# Mutating a nanobody against a DUF3848 protein

The target was a DUF3848 domain-containing protein from Lachnospiraceae, possibly just one domain of it.

Target sequence: MEEKIQSLYQKLRDISALYLIYRMQNNVEQVKKIIPEIQEFVLWFLDENRFGVEEELYQGMCQNIIVILDDILQAMEQEDIVLLHDAVAYGLMEYLQLFVEEEQEEGTDDNL

Starting nanobody, numbered sequentially: QVQLQESGGGLEQPGGSLRLSCATSGVTLSRYVTGWYRQAPGKQRELVATFLIMPGTLYADFVEGRFTISRDNAKNTVYLQMNGLRPEDTAVYYCHALKLNISKRTAIQYWGQGTQVTVSS

A model of the two together, with the target as the first chain:
């Protein structure tokens, strides 16, 4: 799962960069190709509270991710490239970043 | 290293207002799920409000409509605006920040020292 999350994040970052920096207007088409990977991530998070987060907070995070996925699907249905970019860049990508950060104490010994 | 420091607590009348602040240092707070918990004497710590990822905030059922969480990323500060205070809101309020480590399958959590809120009857 960790490698799949990294791969998904990179694909979304590339789609976002093509939209934002290179002014491409095909983000709906590009996101459609990776919807199965997005759905796999969401289902994996919803399956269980695997990080020991307090249950009320975990349920709130689950609802938040579901809303973000719904916004993505709605933007694709409406062909709304601006809404899709916002839901990807400021929603789903930020959630993926929440799961992927190294701790300082563990990395210190490995650098020697 | 994340450090959290609460301020803005105090004594208030029923129906009054307070604004809590949580100043952070060491890291960019916007990379964390951040929020507020409270603990009254003899009770368990309970969630009050959480600033989730856009477009999300979470409020405990008991505070919906009276409290508002917000965040100023430029100042690395999280706020809790508390209106319509009740004696039941008397507790120590703690700032909380959460990050998830997927490789270790653990939550990394930070807590402030707390600020006392007292609502007299």
């Amino acid at each position: 799962m960790e490698e799949k999350i990294q791969s998904l994040y990179q694909k979304l970052r590339d789609i976002s960069a093509l939209y934002l920096i290179y002014r491409m207007q095909n983000n709906v088409e590009q996101v459609k190709k990776i919807i199965p990977e997005i759905q796999e991530f969401v289902l994996w998070f919803l399956d269980e509270n695997r990080f020991g987060v307090e249950e009320e907070l975990y349920q709130g995070m689950c609802q938040n991710i579901i809303v973000i996925l719904d916004d993505i699907l709605q933007a694709m249905e409406q062909e709304d490239i601006v809404l899709l970019h916002d839901a990807v860049a400021y929603g789903l990508m930020e959630y993926l970043q929440l799961f992927v950060e190294e701790e300082q104490e563990e990395g210190t010994d490995d650098n020697l | 290293q994340v450090q959290l420091q609460e301020s803005g607590g105090g004594l208030e009348q029923p129906g009054g207002s307070l604004r809590l602040s949580c100043a952070t240092s060491g890291v960019t707070l916007s990379r964390y799920v951040t929020g507020w918990y409270r603990q009254a004497p003899g009770k368990q710590r309970e969630l009050v409000a959480t600033f989730l990822i856009m477009p999300g905030t979470l409020y405990a059922d008991f505070v919906e409509g009276r409290f508002t969480i917000s965040r100023d990323n430029a100042k690395n500060t999280v706020y809790l605006q508390m209106n319509g205070l009740r004696p039941e809101d008397t507790a120590v309020y703690y700032c909380h920040a959460l990050k998830l480590n997927i490789s270790k399958r653990t939550a990394i959590q930070y807590w402030g020292q707390g600020t006392q809120v007292t609502v007299s009857s």

All structures and outcomes here were computed, and none was checked by experiment.

## Step 1: Position 52

The first mutation was leucine 52 to isoleucine, in the binder's CDR2, where leucine rested against the target's Gly60 and Asn64. The variant's predicted binding came out about the same. Isoleucine kept both contacts and added target Met61, so the two isomers apparently covered this helix surface about equally well. Leucine stayed.

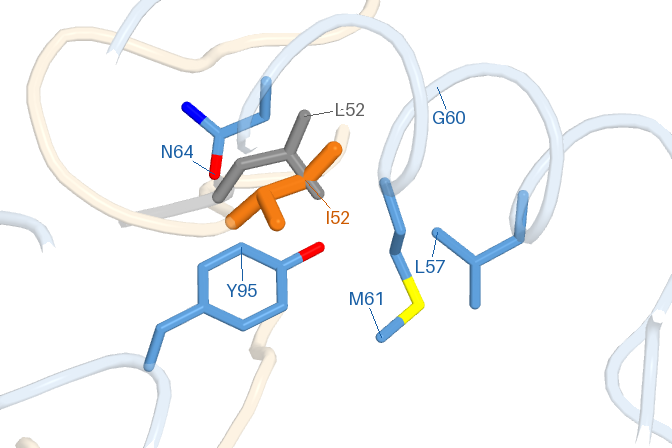
Leucine 52 to isoleucine near Gly60, Met61 and Asn64, with the old side chain gray, the new one orange and target residues blue. Only one of the repeated predictions is pictured each time, with dashes for its possible hydrogen bonds; a bond that most other predictions lack is treated as absent in the text.

## Step 2: Positions 31, 103 and 108

This step combined arginine 31 to histidine in CDR1 with serine 103 to tyrosine and isoleucine 108 to phenylalanine in CDR3. Arg31 grazed target Leu98, Ser103 grazed target Glu2, and Ile108 had no steady partner. The predicted outcome was a loss of binding. The variant could not be placed reliably, leaving the cause unclear, and it was dropped.

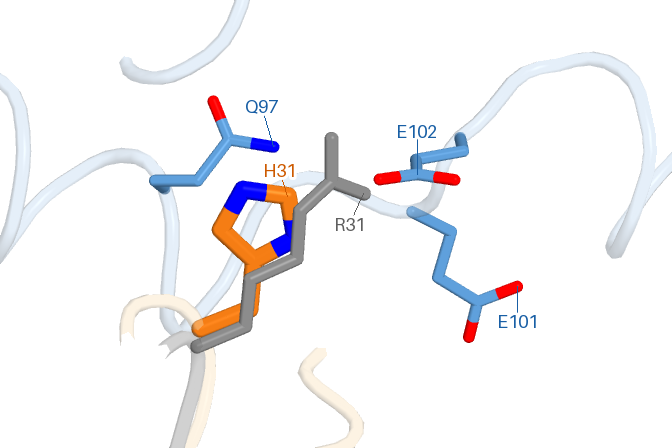
Arginine 31 to histidine near target Gln97, Glu101 and Glu102.

## Step 3: Position 108

Next came isoleucine 108 to arginine alone, at a CDR3 position without lasting target contact. When it was introduced, predicted binding declined. No dependable pose emerged, and the contacts offered no explanation. Isoleucine, which was retained, may have supported the loop's shape.

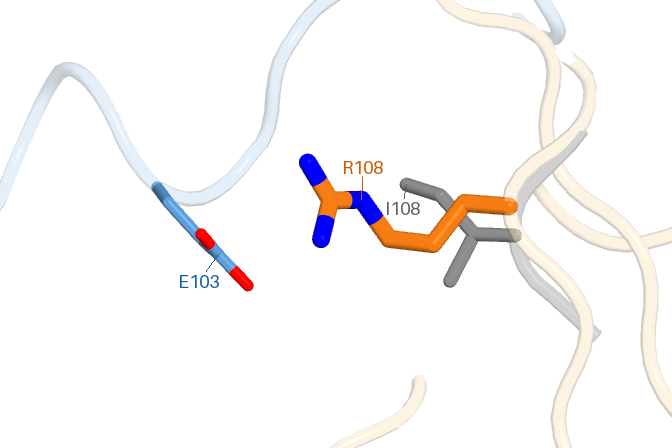
Isoleucine 108 to arginine near target Glu103.

## Step 4: Positions 53, 56 and 98

Isoleucine 53 to leucine and glycine 56 to leucine, both in CDR2, accompanied leucine 98 to phenylalanine in CDR3. Ile53 packed against target Gly91, Glu94 and Tyr95, and its backbone hydrogen-bonded to Asn64. Gly56 brushed that asparagine, while binder Leu98 met target Val53 and Met61.

Together they weakened predicted binding and were discarded. The pose was uncertain; added bulk may have crowded the interface, but no single mutation could be blamed.

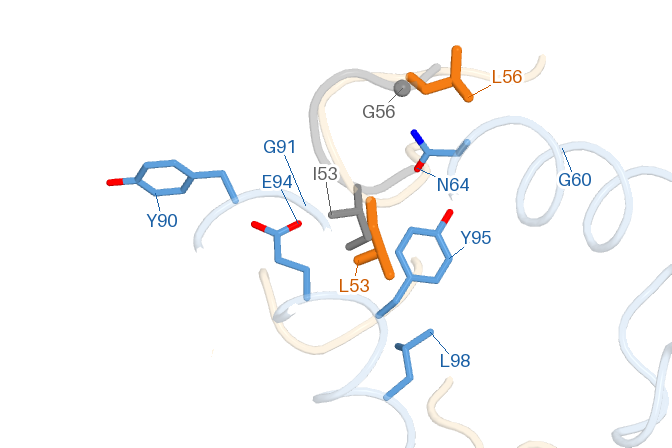
Isoleucine 53 to leucine and glycine 56 to leucine near target Asn64, Glu94 and Tyr95.

## Step 5: Position 101

Asparagine 101 to aspartate altered a CDR3 residue that lightly touched target Phe51 and Glu101. If the binder took it on, the prediction went, engagement would be impaired. No convincing pose was found, though a new negative charge beside a glutamate could plausibly have been repelled. Asparagine stayed.

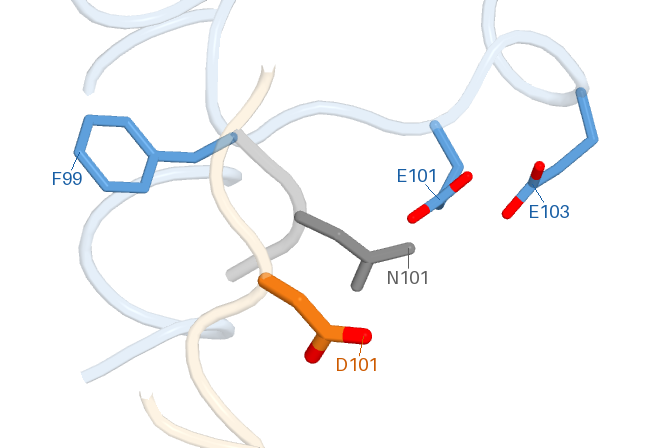
Asparagine 101 to aspartate near target Phe99, Glu101 and Glu103.

## Step 6: Positions 54, 56 and 103

The mutations were methionine 54 to isoleucine, glycine 56 to glutamine and serine 103 to alanine. Met54 lay against target Tyr90, while Gly56 and Ser103 skimmed target Asn64 and Glu2, respectively. The computed verdict was strongly detrimental, with no trustworthy pose, and the set was rejected. As in step 4, CDR2 lost a flexible glycine, but that mutation was never tried alone.

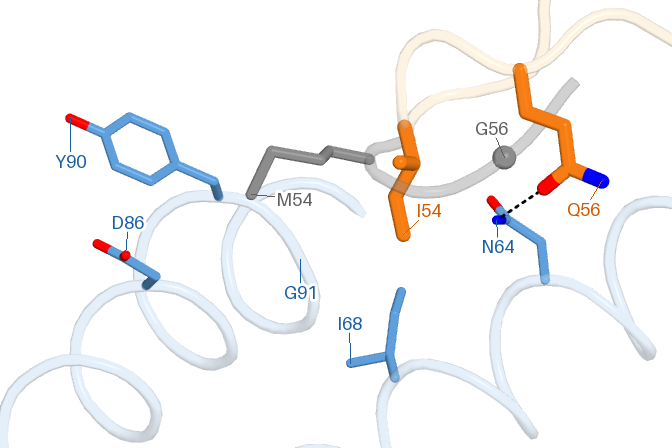
Methionine 54 to isoleucine and glycine 56 to glutamine near target Asn64 and Tyr90.

## Step 7: Positions 54, 55 and 102

This step joined methionine 54 to glutamate, proline 55 to serine and isoleucine 102 to alanine. In CDR2, Met54 leaned on target Tyr90, and Pro55 grazed the helix spanning Asn64 to Asp71. In CDR3, Ile102 contacted target Glu2, Ile5, Trp44, Phe51 and Phe99.

The predicted outcome was an improvement, making this the best design so far. Binder Glu54 packed against target Glu94 and hydrogen-bonded to it through the backbone, while Ser55 bonded to the backbone of target Tyr90. Ala102 still touched target Glu2 and Trp44 and formed a backbone-to-backbone bond with Phe99. Hydrogen bonds from binder Ile53 and Leu100 were lost. Smaller side chains may have let both loops settle closer, but the credit belonged to the set.

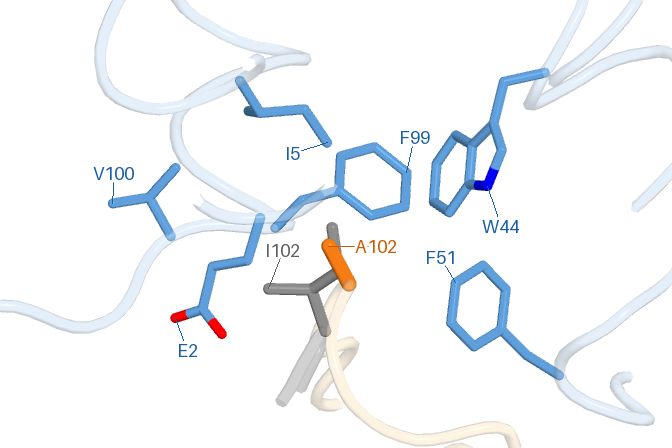
Isoleucine 102 to alanine near target Glu2, Trp44 and Phe99.

## Step 8: Positions 31, 33 and 52

Arginine 31 to phenylalanine came with valine 33 to tryptophan and leucine 52 to tyrosine. Arg31 now touched target Gln97, bonded to the Val100 backbone and formed a salt bridge with Glu102. Val33, also in CDR1, met target Leu98, and Leu52 met target Met61 and Asn64.

With these introduced, predicted binding fell sharply, and they were left behind. No reliable pose remained. Large rings may not have fitted where valine and leucine already lay against the target's helices.

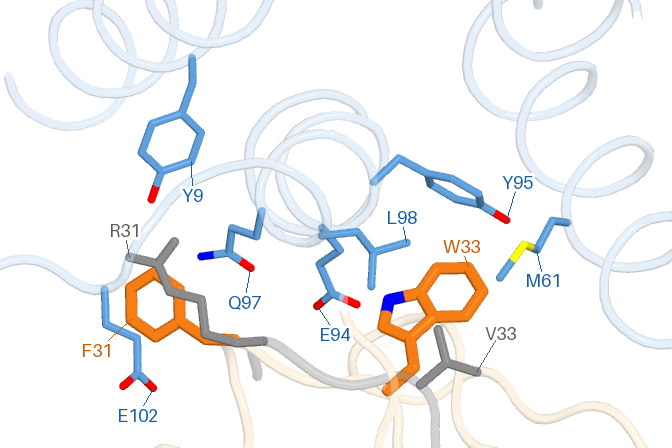
Arginine 31 to phenylalanine and valine 33 to tryptophan near target Gln97, Leu98 and Glu102.

## Step 9: Position 31

Arginine 31 to tyrosine, on its own, replaced the CDR1 residue paired with target Glu102. It improved predicted binding and was carried forward.

Tyrosine lay across target Gln97, Val100, Glu101 and Glu102. Binder Ser30 gained a hydrogen bond to target Gln97, and Lys99 gained one to the backbone of target Leu98, although binder Asn101 lost its bond to Glu101. Broad ring packing apparently outweighed the salt bridge. The earlier histidine and phenylalanine had come with other mutations, so they did not rule out rings here.

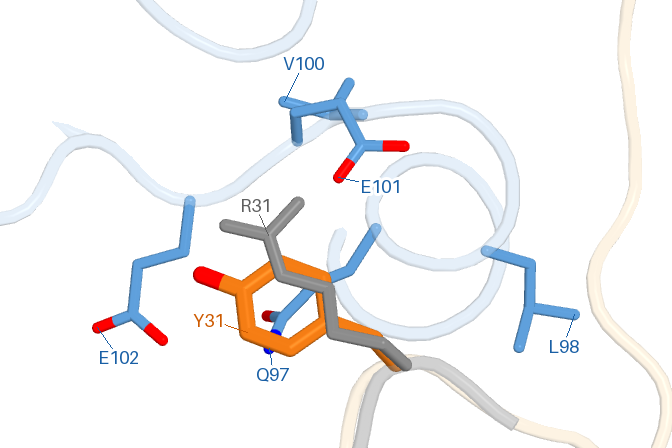
Arginine 31 to tyrosine near target Gln97, Val100, Glu101 and Glu102.

## Step 10: Positions 30, 98 and 100

This step made serine 30 to threonine, leucine 98 to lysine and leucine 100 to aspartate. Ser30 hydrogen-bonded to target Gln97. In CDR3, Leu98 touched target Val53, and Leu100 nestled among target Phe51, Leu98 and Phe99.

A binder carrying all three was expected to be severely impaired, so none was kept. The pose was unresolved, but putting charges against a greasy patch probably cost both packing and favorable contact with water.

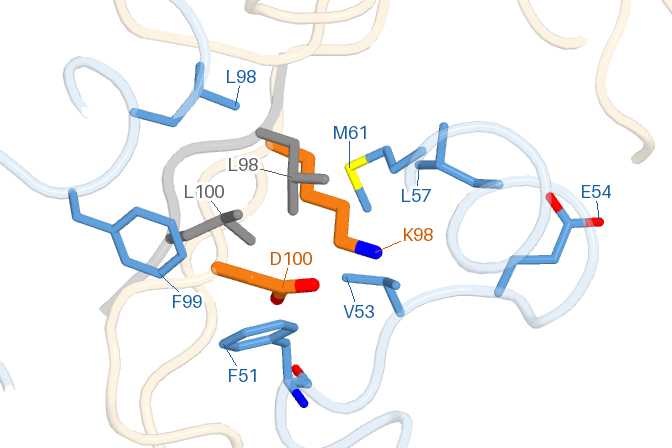
Leucine 100 to aspartate and leucine 98 to lysine, overlaid on the earlier pose near target Phe51, Val53 and Phe99.

## Step 11: Positions 50, 53 and 55

Threonine 50 to tryptophan, isoleucine 53 to phenylalanine and serine 55 to isoleucine all fell in CDR2. The old residues touched, respectively, target Leu57, the Gly91/Glu94/Tyr95 patch and the Tyr90 backbone. The computed verdict was heavily detrimental, and the variant was dropped.

Trp50 spread over target Glu54, Glu56 and Leu57, Phe53 traded Gly91 for target Leu98, and Ile55 met target Ile68 but lost the Tyr90 bond. Binder Ser30 also let go of Gln97. The extra bulk likely disturbed the fit despite making new contacts.

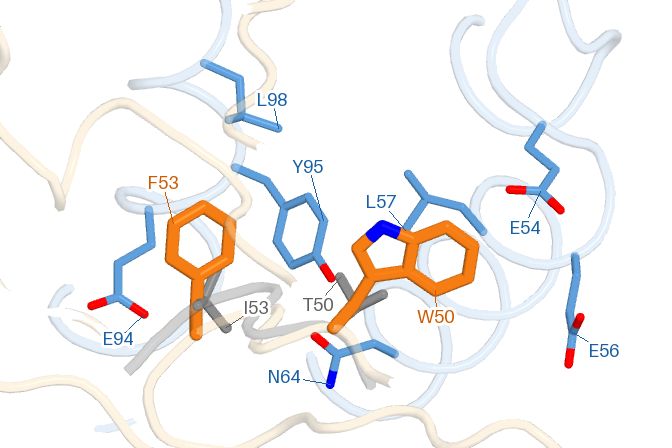
Isoleucine 53 to phenylalanine and threonine 50 to tryptophan near target Leu57, Glu94 and Tyr95.

## Step 12: Position 55

Serine 55 to leucine changed only the CDR2 residue bonded to the backbone of target Tyr90. The predicted outcome was a large loss, without a credible pose. Leucine, like the earlier isoleucine, was bigger and had no hydroxyl, suggesting that this spot preferred something small and polar. Serine stayed.

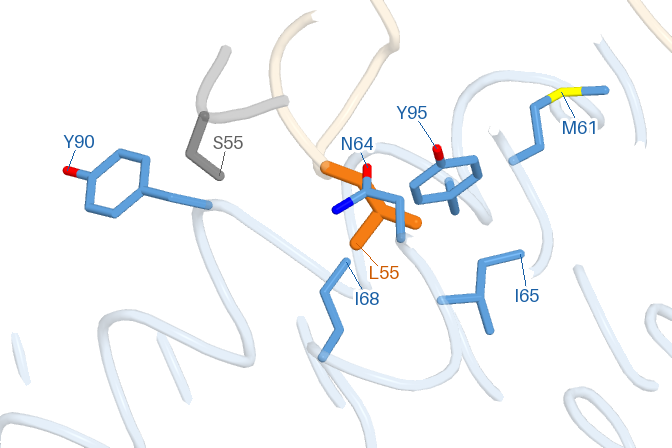
Serine 55 to leucine, overlaid on the earlier pose near target Asn64, Ile68 and Tyr90.

## Step 13: Position 31

Tyrosine 31 to asparagine replaced the CDR1 ring covering target Gln97 and Val100 through Glu102. When it entered the best design so far, predicted binding dropped steeply. Asparagine reached only Glu102, and binder Leu100 lost its hold on target Leu98. The short amide was probably too small to span this surface, and tyrosine was kept.

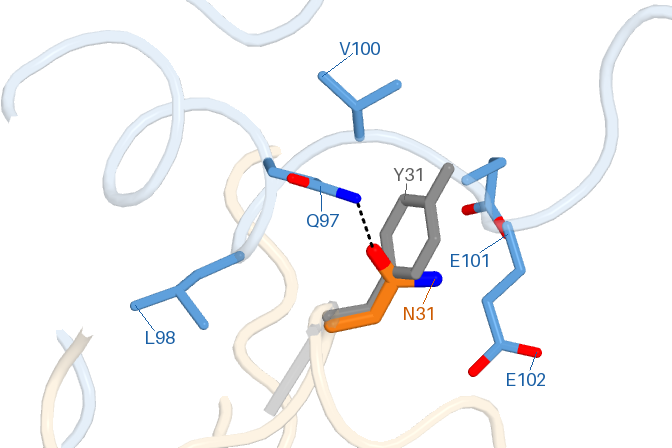
Tyrosine 31 to asparagine near target Gln97, Val100 and Glu102.

## Step 14: Position 102

Alanine 102 to asparagine changed the CDR3 residue sitting against target Glu2 and Trp44. It weakened predicted binding. Asparagine exchanged Trp44 for Phe51 and bonded to the Phe99 backbone, but binder Lys99 and Leu100 lost their bonds to the backbone of target Leu98. Fitting the amide may have pulled the loop out of place, so alanine remained.

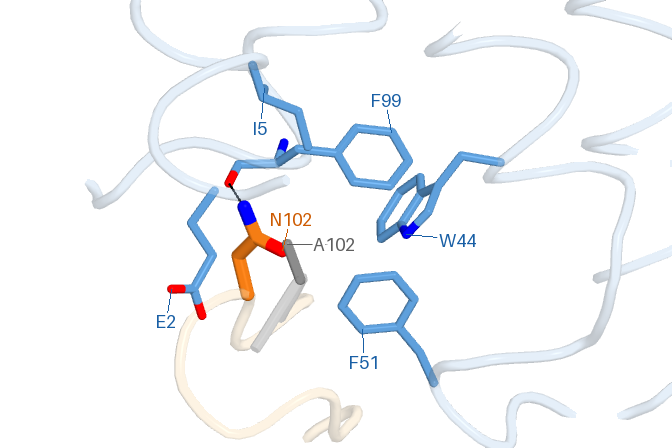
Alanine 102 to asparagine near target Glu2, Trp44, Phe51 and Phe99.

## Step 15: Positions 50, 96 and 102

Threonine 50 to methionine accompanied histidine 96 to leucine and alanine 102 to tyrosine. Thr50 touched target Leu57, His96 in CDR3 had no steady partner, and Ala102 touched target Glu2 and Trp44. With this set, engagement was expected to be badly impaired.

Met50 kept Leu57, Leu96 made no lasting contact, and Tyr102 moved onto target Phe51 and Phe99. The pose shifted, with CDR1 losing target Gln97 and Val100. The new ring may have displaced the binder, though it was not tested alone. The set was discarded.

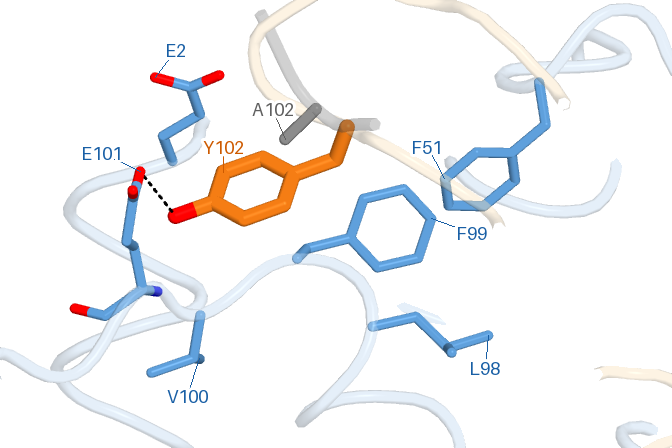
Alanine 102 to tyrosine near target Glu2, Phe51 and Phe99, with the old binder overlaid on the new pose.

## Step 16: Position 30

Serine 30 to asparagine altered the CDR1 residue hydrogen-bonded to target Gln97. The computed verdict was inconsequential. Asparagine merely brushed target Gln97 and Leu98, suggesting that the serine's bond contributed little. The mutation was not adopted.

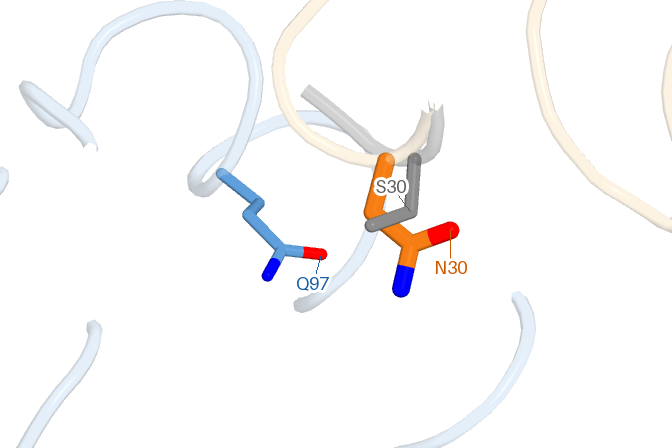
Serine 30 to asparagine near target Gln97.

## Step 17: Position 99

Lysine 99 to isoleucine replaced a CDR3 residue bonded to the backbone of target Leu98 and Val100. The predicted outcome was a major loss, and the complex could not be modelled with confidence. A helix end exposes backbone carbonyls that suit a long, positive hydrogen-bond donor, a role isoleucine presumably could not fill. Lysine stayed.

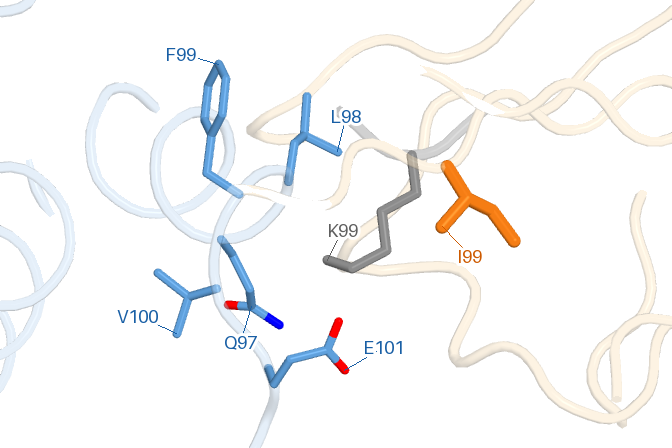
Lysine 99 to isoleucine, overlaid on the earlier pose near target Leu98 and Val100.

## Step 18: Position 53

Isoleucine 53 to threonine changed the CDR2 residue lying on target Gly91, Glu94 and Tyr95. Once it was introduced, predicted binding improved, giving a new best design so far.

Threonine kept the same partners. Binder Glu54 gained packing against target Tyr90, framework Arg71 formed a salt bridge with target Glu94, and binder Leu98 reached target Met61, while Ser30 lost its bond. The smaller, more polar side chain probably let its neighbors seat better.

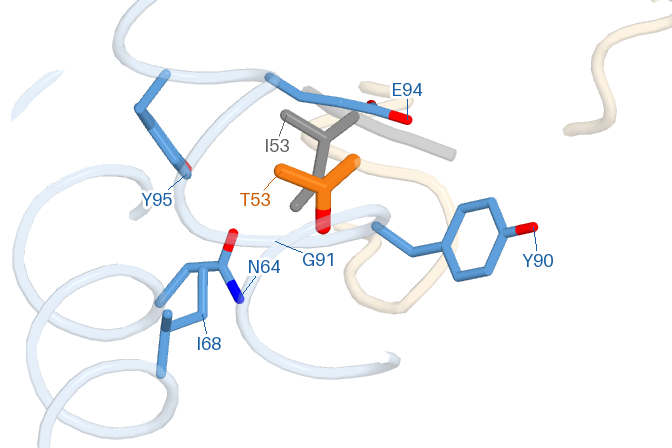
Isoleucine 53 to threonine near target Gly91, Glu94 and Tyr95.

## Step 19: Position 99

Lysine 99 to arginine changed the CDR3 residue now bonded to the backbone of target Gln97 and Val100. It had essentially no effect on predicted binding. Arginine made the same bonds, consistent with either long, positive donor serving here. Lysine was retained.

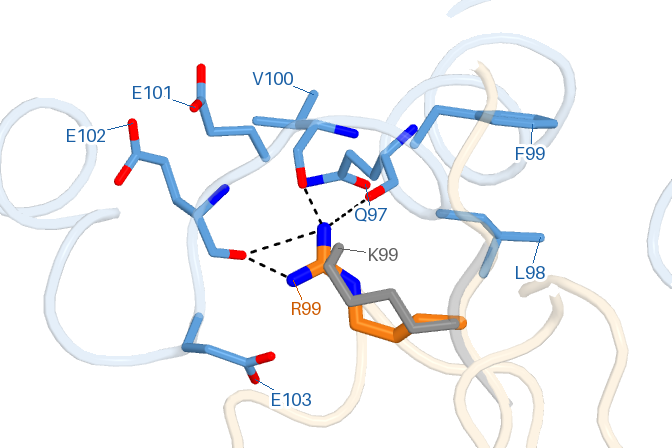
Lysine 99 to arginine near target Gln97 and Val100.

## The resulting design and what the target favored

The best design overall came from step 18 and carried Tyr31, Thr53, Glu54, Ser55 and Ala102. It was predicted to bind far better than the starting nanobody, with a confidently modelled interface.

Final sequence: QVQLQESGGGLEQPGGSLRLSCATSGVTLSYYVTGWYRQAPGKQRELVATFLTESGTLYADFVEGRFTISRDNAKNTVYLQMNGLRPEDTAVYYCHALKLNASKRTAIQYWGQGTQVTVSS

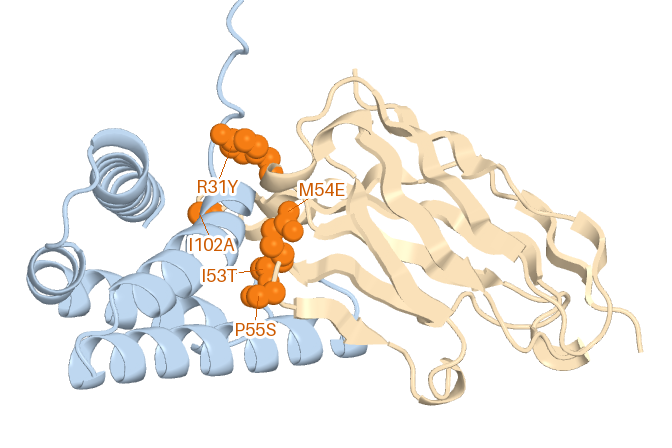
The final complex, with the target pale blue, the binder pale orange and side chains differing from the start as orange spheres.

The predictions favored a hydrophobic center of moderate side chains: binder Val33, Leu52, Leu98 and Leu100 against target Phe51, Val53, Met61, Leu98 and Phe99. Around it, they favored tyrosine at binder position 31 across the target's Gln97 to Glu102 stretch, and lysine or arginine at 99 to bond with the backbone there. Small residues suited the loops: threonine at 53 and serine at 55 near target Tyr90 to Tyr95, and alanine at 102 beside target Trp44. Binder Glu54 and Arg71 both engaged target Glu94.

The models disfavored a large hydrophobe at binder position 55, isoleucine at 99, asparagine at 31 or 102, aspartate at 101 and arginine at 108. On the weaker evidence of combined mutations, they also argued against bulkier CDR2 residues and against charges in the hydrophobic center.